The starting design is a 94-residue helical minibinder set against a DUF6455 domain-containing protein from Rhodospirillales. All structures and outcomes here are computed predictions, untested by experiment.

Target: MYQMFPSGEAPQSPLMREAMKVHGVDGADVPDGLLRLANARCLKCQDADACFAWLTGKSDAGAYRWFCPNAKLFDGLPKTQKH

Starting binder: PSEEEQRREVLRIIKAHMRGPHRGDSALNDLFPDDDPELHQILDADHENLKILIDLTRRLQAGENPLALLAEFRRSAAAWERRVAAIVAAKLAQ

A model of the two together, with the target as the first chain:
């Protein structure tokens, strides 16, 4: 059986990859189906400006709840502690 | 212009670049449809660019010299443009 696409996982949105870092979420800890859903939402997202402001600390830490299509998903995921 | 005005202008330039050709560019969407496994090359280039833009923006907000940061931004943007052009050229050669 080939793995014809070992990288055939959906390509990840750059904003999603950075948002996961800010949320403290390790992609290995997210079920693959939820990760694919979240990535698809980010690729279609129309609030990139608000996301960039949140990623750079221009807005408060909770601001994503007002724009991010994945806000509820991120709020429900376990966080990886960095300390 | 004051240093404050310089910071606002540099931030405006960075944000315009973030919104520009990698977001909503229909020509790239046509060349790399959502199910193309080679789309990752464009998205990886865009991710490296985004990391640089985040870093430059944070340093600007932290008080680093806005003209020096603008010079770094222009070099990074030119490098990204060359990388994307190479990926597009390779795709078109297929």
């Amino acid at each position: 059986m080939y793995q014809m696409f070992p990288s055939g996982e959906a390509p990840q949105s750059p904003l999603m990859r950075e948002a996961m870092k800010v949320h403290g979420v390790d992609g290995a800890d997210v079920p693959d189906g939820l990760l694919r859903l979240a990535n698809a939402r980010c690729l279609k997202c129309q609030d990139a400006d608000a996301c960039f402001a949140w990623l750079t600390g221009k807005s408060d830490a909770g601001a994503y709840r007002w724009f991010c299509p994945n806000a509820k998903l991120f709020d429900g995921l376990p966080k990886t502690q960095k300390h | 212009p004051s240093e404050e005005e310089q910071r606002r202008e540099v931030l405006r330039i960075i944000k315009a670049h973030m919104r520009g050709p990698h977001r909503g560019d229909s020509a790239l969407n046509d060349l790399f449809p959502d199910d193309d496994p080679e789309l990752h090359q464009i998205l990886d280039a865009d991710h490296e660019n985004l990391k640089i833009l985040i870093d430059l923006t944070r340093r600007l907000q932290a008080g680093e010299n806005p003209l020096a940061l603008l010079a770094e931004f222009r070099r990074s943007a030119a490098a990204w443009e060359r990388r994307v052009a190479a990926i597009v050229a390779a795709k078109l050669a297929q």

The binder's first two helices meet around target Phe52, which touches binder Ile14, Lys15, Met18, Leu50, Leu53, Ile54 and Thr57. Nearby, binder His47 hydrogen-bonds to target Arg17 and Glu18, while binder Arg19 and Asp44 form salt bridges to target Asp49 and Arg17 respectively. Every mutation below is in the binder and is tried on the best design so far.

## Round 1: position 15

Lys15, which rests on target Phe52, changes to Met. The variant is predicted to bind better, and the mutation stays. Met15 touches target Asp49 as well as Phe52, and its uncharged chain probably suits the aromatic ring.

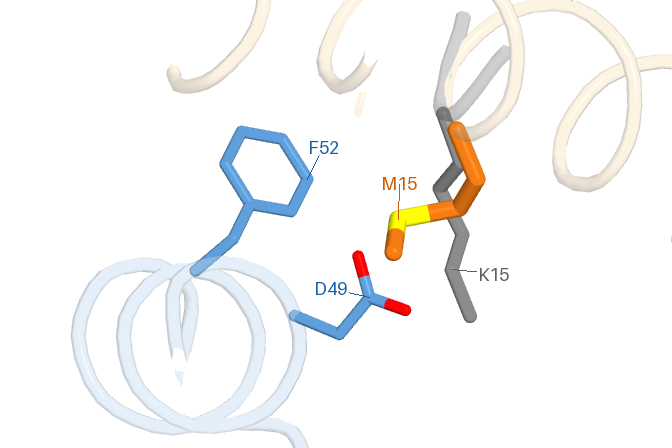
Lys15 to Met beside target Asp49 and Phe52, with the old side chain gray, the new one orange and target residues blue. In every panel, a dashed line is a polar contact in that particular model; the text counts only contacts that most of the models share.

## Round 2: positions 54 and 85

Ile54, nestled against target Glu18, Phe52, Leu55 and Thr56, becomes Met, and Ala85, with no steady contact, becomes Glu. The predicted result is a large loss of binding. No reliable pose emerges. The site may prefer branched Ile, though Glu85 could also be responsible.

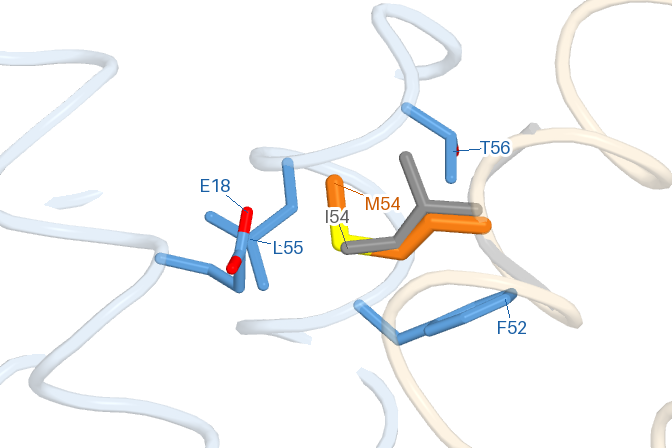
Ile54 to Met, overlaid on the earlier pose, with target Glu18, Phe52, Leu55 and Thr56.

## Round 3: positions 47 and 53

His47 goes to Arg and Leu53 to Phe. The histidine lies on target Pro14 and bonds to Arg17 and Glu18; the leucine touches target Phe52. Predicted binding deteriorates sharply, leaving the binder's placement uncertain. Arg47 might repel target Arg17, or the new ring might crowd the interface.

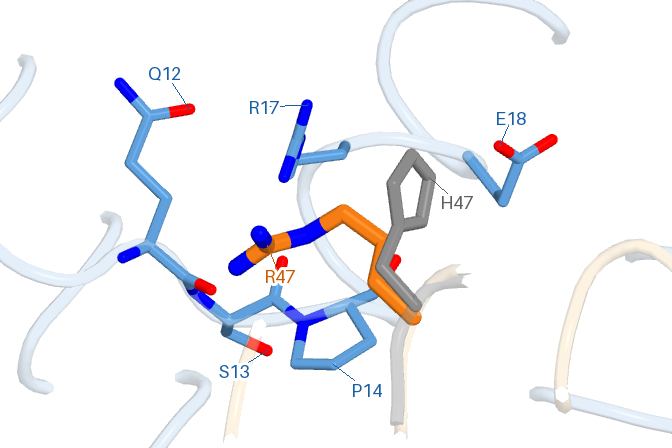
His47 to Arg, overlaid on the earlier pose, with target Pro14, Arg17 and Glu18.

## Round 4: positions 14, 37 and 54

This round takes Ile14 to Leu, Pro37 to Ala and Ile54 to Ser. Ile14 grazes target Phe52, Pro37 has no steady partner, and Ile54 covers the patch around that ring. The trio seems to hurt modelled binding badly. The pose is unresolved, plausibly because small, polar Ser cannot replace Ile54's packing.

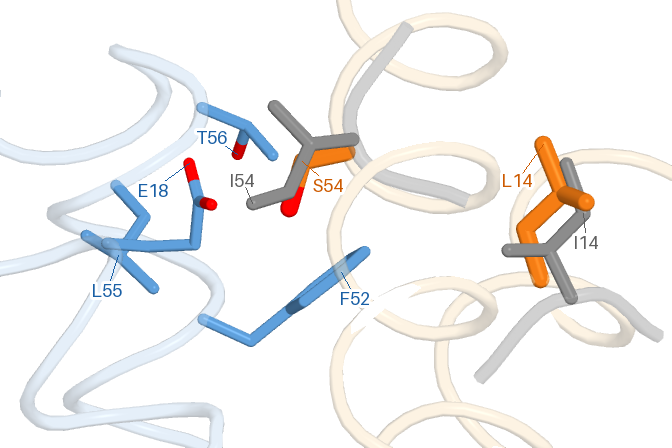
Ile54 to Ser and Ile14 to Leu, overlaid on the earlier pose, with target Glu18, Phe52, Leu55 and Thr56.

## Round 5: position 35

Asp35, a loop residue brushing target Gln3 and Phe5, becomes Met. The variant is predicted to bind far worse, with no dependable pose. Such faint contacts do not explain this; Asp may help shape the loop.

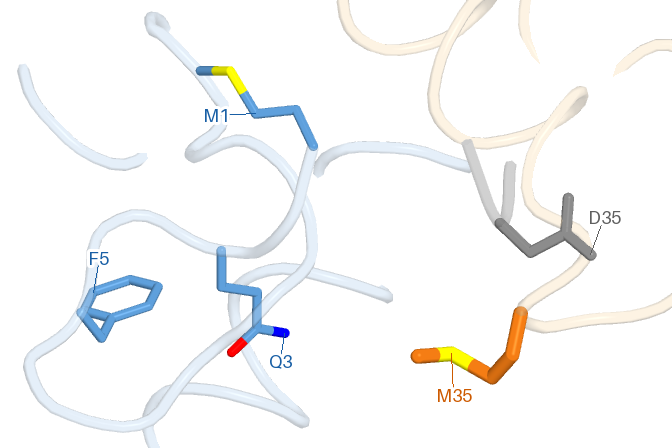
Asp35 to Met near target Met1, Gln3 and Phe5.

## Round 6: positions 18, 19 and 53

Met18, on target Ala48 and Phe52, becomes Gln. Arg19, paired with target Asp49, becomes Tyr, as does Leu53 beside target Phe52. Adopting these would bring a steep loss of predicted binding. No convincing complex forms, perhaps because a salt bridge and hydrophobic packing are disturbed together.

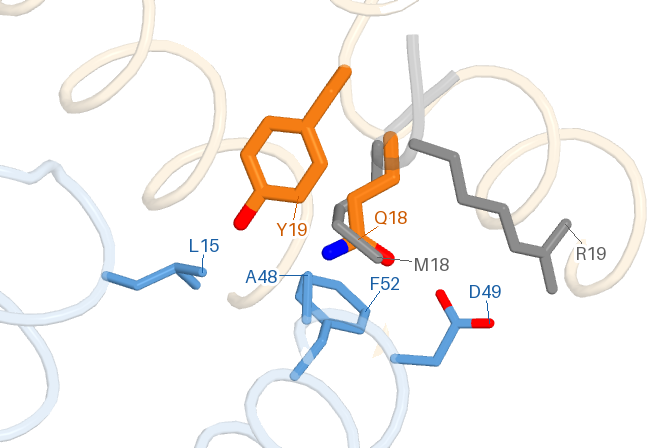
Arg19 to Tyr and Met18 to Gln, overlaid on the earlier pose, with target Ala48, Asp49 and Phe52.

## Round 7: position 43

Binder Leu43, now touching target Pro11 and the target's own Leu43, changes to Phe. Predicted binding improves, so Phe43 is carried forward. The ring lies on target Gln12, and its broad face may fit this loop better. Binder His40 and Gln61 also gain target Phe5 and Lys58 respectively, although binder Lys51 approaches the like-charged target Lys21.

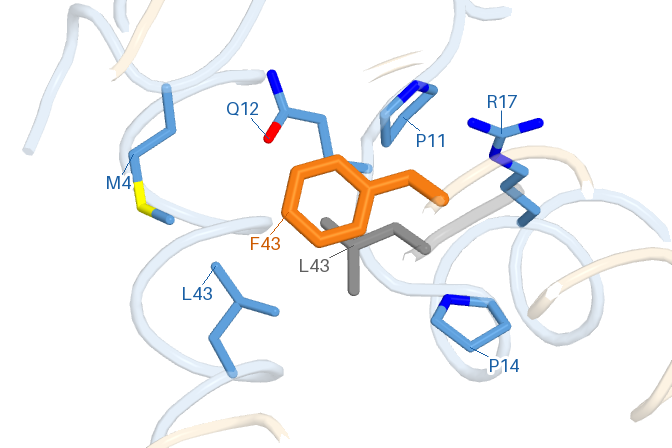
Leu43 to Phe among target Pro11, Gln12, Pro14 and Leu43.

## Round 8: positions 50, 58 and 61

The mutations are Leu50 to Met, Arg58 to Phe and Gln61 to Trp. Leu50 sits among target Pro14, Leu15, Glu18 and Phe52, Arg58 bonds to target Leu55's backbone, and Gln61 touches target Lys58. Together they appear to damage predicted binding severely. Docking becomes uncertain. Phe cannot supply Arg58's hydrogen bond, which is one possible cause.

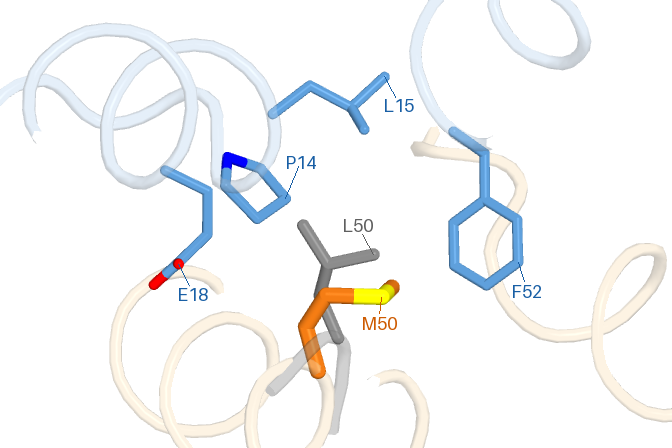
Leu50 to Met, overlaid on the earlier pose, with target Pro14, Leu15, Glu18 and Phe52.

## Round 9: positions 11, 34 and 53

Leu11, skimming target Lys58, becomes Gln; Asp34, without a steady partner, becomes Glu; and Leu53, on target Phe52, becomes Ala. This variant is expected to bind much worse. Ala53 still reaches the ring, but the binder shifts, with Ile14 leaving target Phe52 and Met18 leaving target Ala48. Reduced hydrophobic bulk may loosen the fit.

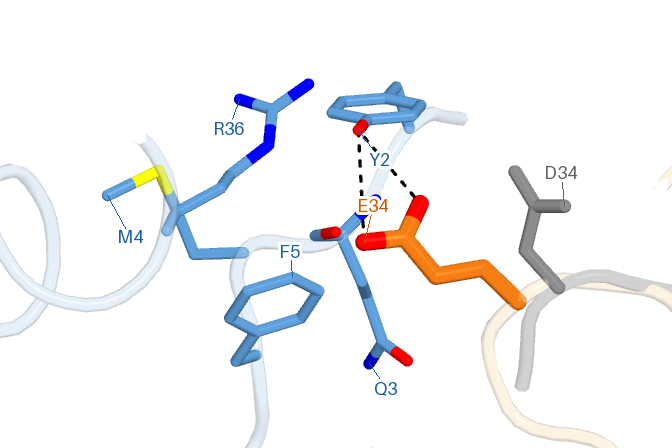
Asp34 to Glu near target Gln3, Phe5 and Arg36.

## Round 10: position 44

Asp44, salt-bridged to target Arg17, changes to Leu. The result would be a major loss of computed binding, with no trustworthy pose. As the sole mutation, it suggests that the negative charge facing target Arg17 matters.

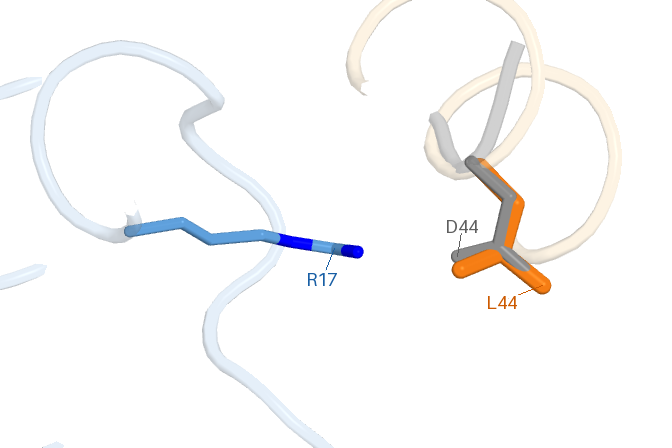
Asp44 to Leu, overlaid on the earlier pose, with target Arg17.

## Round 11: positions 19, 43 and 50

Arg19 goes to Gln, Phe43 to Tyr and Leu50 to Ile. The originals meet target Asp49, Gln12 and the Leu15–Phe52 patch respectively. Predicted binding falls steeply, and no clear pose remains. Losing the Arg19 salt bridge is a suspect again, though either subtler swap could contribute.

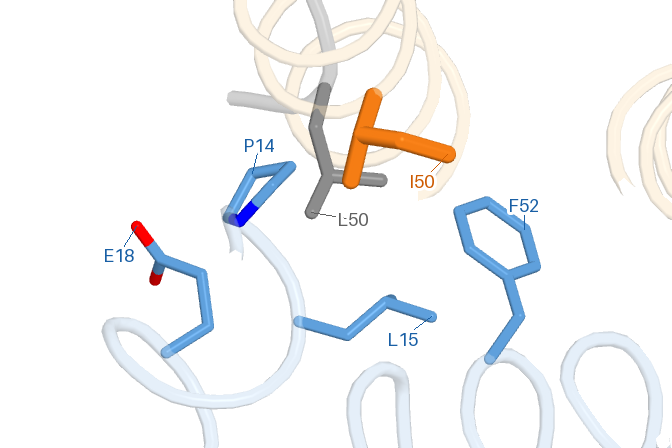
Leu50 to Ile with target Pro14, Leu15, Glu18 and Phe52.

## Round 12: positions 18 and 40

Met18, against target Ala48 and Phe52, becomes His, while His40, against target Phe5 and Pro6, becomes Tyr. The pair seems to hurt predicted binding greatly. His18 keeps those neighbors and bonds to target Asp49, and Tyr40 meets target Pro11. However, the binder moves and its Asp44 separates from target Arg17, which may outweigh the new bond.

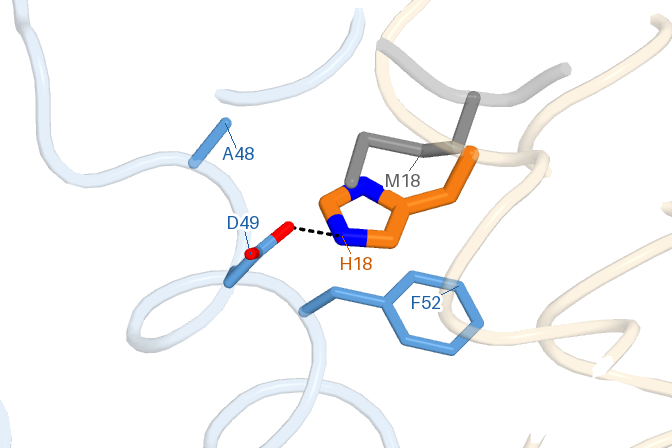
Met18 to His with target Ala48, Asp49 and Phe52.

## Round 13: positions 34, 43 and 51

Here Asp34 changes to Glu, Phe43 to Asp and Lys51 to Arg. Asp34 lacks a steady contact, Phe43 lies on target Gln12, and Lys51 touches target Glu18 near Lys21. The variant is predicted to bind far worse and finds no settled pose. Trading a broad ring for a small charged group probably contributes.

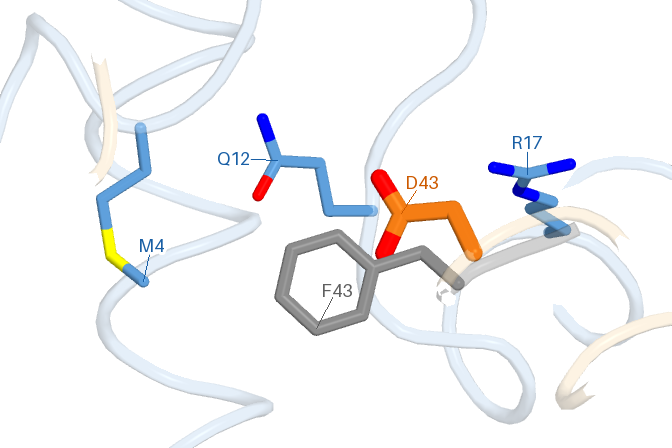
Phe43 to Asp, overlaid on the earlier pose, with target Met4, Gln12 and Arg17.

## Round 14: positions 46 and 58

Asp46, just reaching target Pro14, becomes Ser. Arg58, which touches target Thr56 and bonds to Leu55's backbone, becomes Glu. These would cause a large loss of predicted binding, with the pose left in doubt. Glu cannot donate a hydrogen bond to a backbone carbonyl, making it the likelier cause.

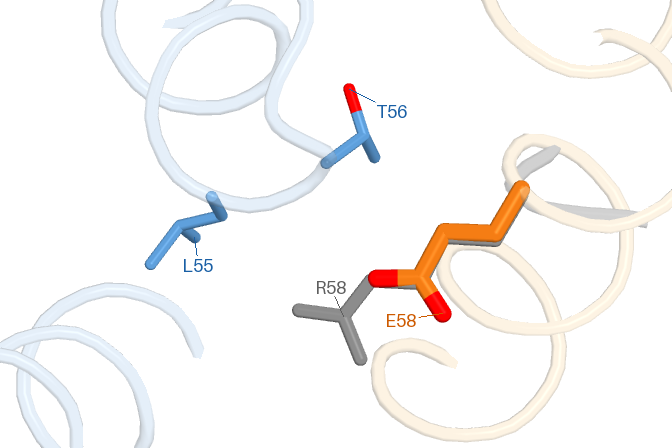
Arg58 to Glu, overlaid on the earlier pose, with target Leu55 and Thr56.

## Round 15: positions 6, 79 and 83

Gln6 goes to Leu, Ala79 to Glu and Arg83 to Lys; none steadily touches the target. Predicted binding improves, and all three stay. The new residues make no steady contact either, so the effect is presumably indirect. Binder Asp34, Asp35 and Leu39 now meet target Ala10, Gly8 and Pro11 respectively, while binder His40 leaves target Phe5.

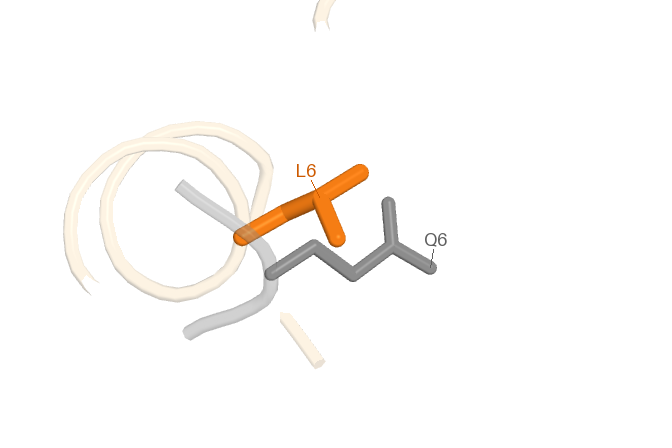
Gln6 to Leu, with no target residue close enough to draw.

## Round 16: positions 18, 40 and 54

Met18 becomes Asn, His40 becomes Asp and Ile54 becomes Met. Met18 and Ile54 flank target Phe52, while His40 touches target Pro11 and bonds to Glu9's backbone. The combination appears very harmful to modelled binding. Asn18 loses target Ala48, Met54 loses target Leu55, and Asp40 only brushes target Gln12. The binder shifts and drops the previous round's loop contacts, suggesting a poorer fit in several places.

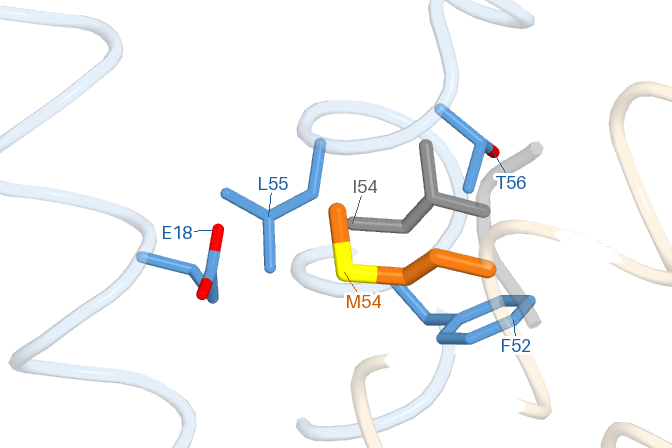
Ile54 to Met with target Glu18, Phe52, Leu55 and Thr56.

## Round 17: positions 21 and 46

Pro21, with no steady contact, becomes Met, and Asp46, grazing target Pro14, becomes Ser. The variant is predicted to bind better, and both are kept. Neither gains a partner, but binder His22 now reaches target Leu15 and Leu43, and binder Leu11 packs against target Lys58. Binder Gln61 loses a bond to target Thr56's backbone. Removing proline may let the first helix settle closer. Ser46's presence here also points toward Glu58 as the problem in round 14.

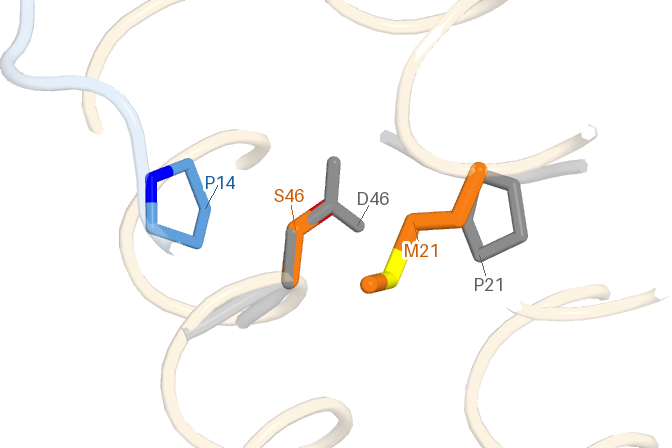
Asp46 to Ser and Pro21 to Met, with target Pro14.

## What this target wants

The best design overall combines Leu6, Met15, Met21, Phe43, Ser46, Glu79 and Lys83. It is predicted to bind far better than the start, with a confidently modelled interface.

Final binder: PSEEELRREVLRIIMAHMRGMHRGDSALNDLFPDDDPELHQIFDASHENLKILIDLTRRLQAGENPLALLAEFRRSAAEWERKVAAIVAAKLAQ

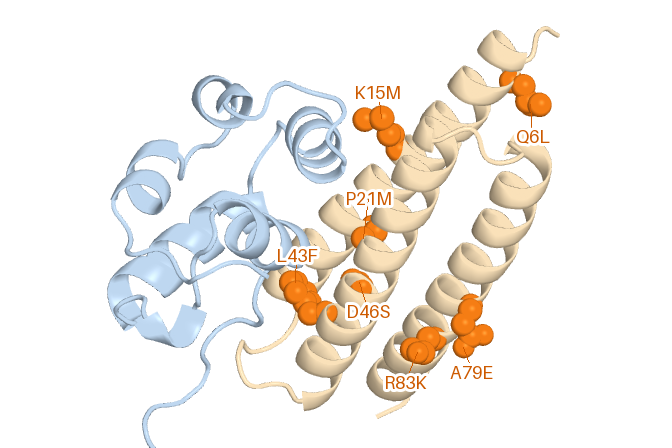
The final complex, with the target pale blue, the binder pale orange and side chains that differ from the start as orange spheres.

The predictions favor hydrophobic cover around target Phe52, supplied by binder Ile14, Met15, Met18, Leu50, Leu53 and Ile54. They also favor binder Phe43 along the target's Pro11–Pro14 stretch. Around this packing, they favor binder Asp44 opposite target Arg17, Arg19 opposite target Asp49, His47 between target Arg17 and Glu18, and Arg58 at target Leu55's backbone.

Single mutations give the clearest support to binder Met15, Phe43, Asp44 and the loop's Asp35; the other preferences rest on combined changes. The predictions argue against removing the salt bridges, putting Met at binder position 35, or making the residues around target Phe52 smaller or more polar. Positions without direct contacts are worth exploring too, since changes there accompanied predicted gains.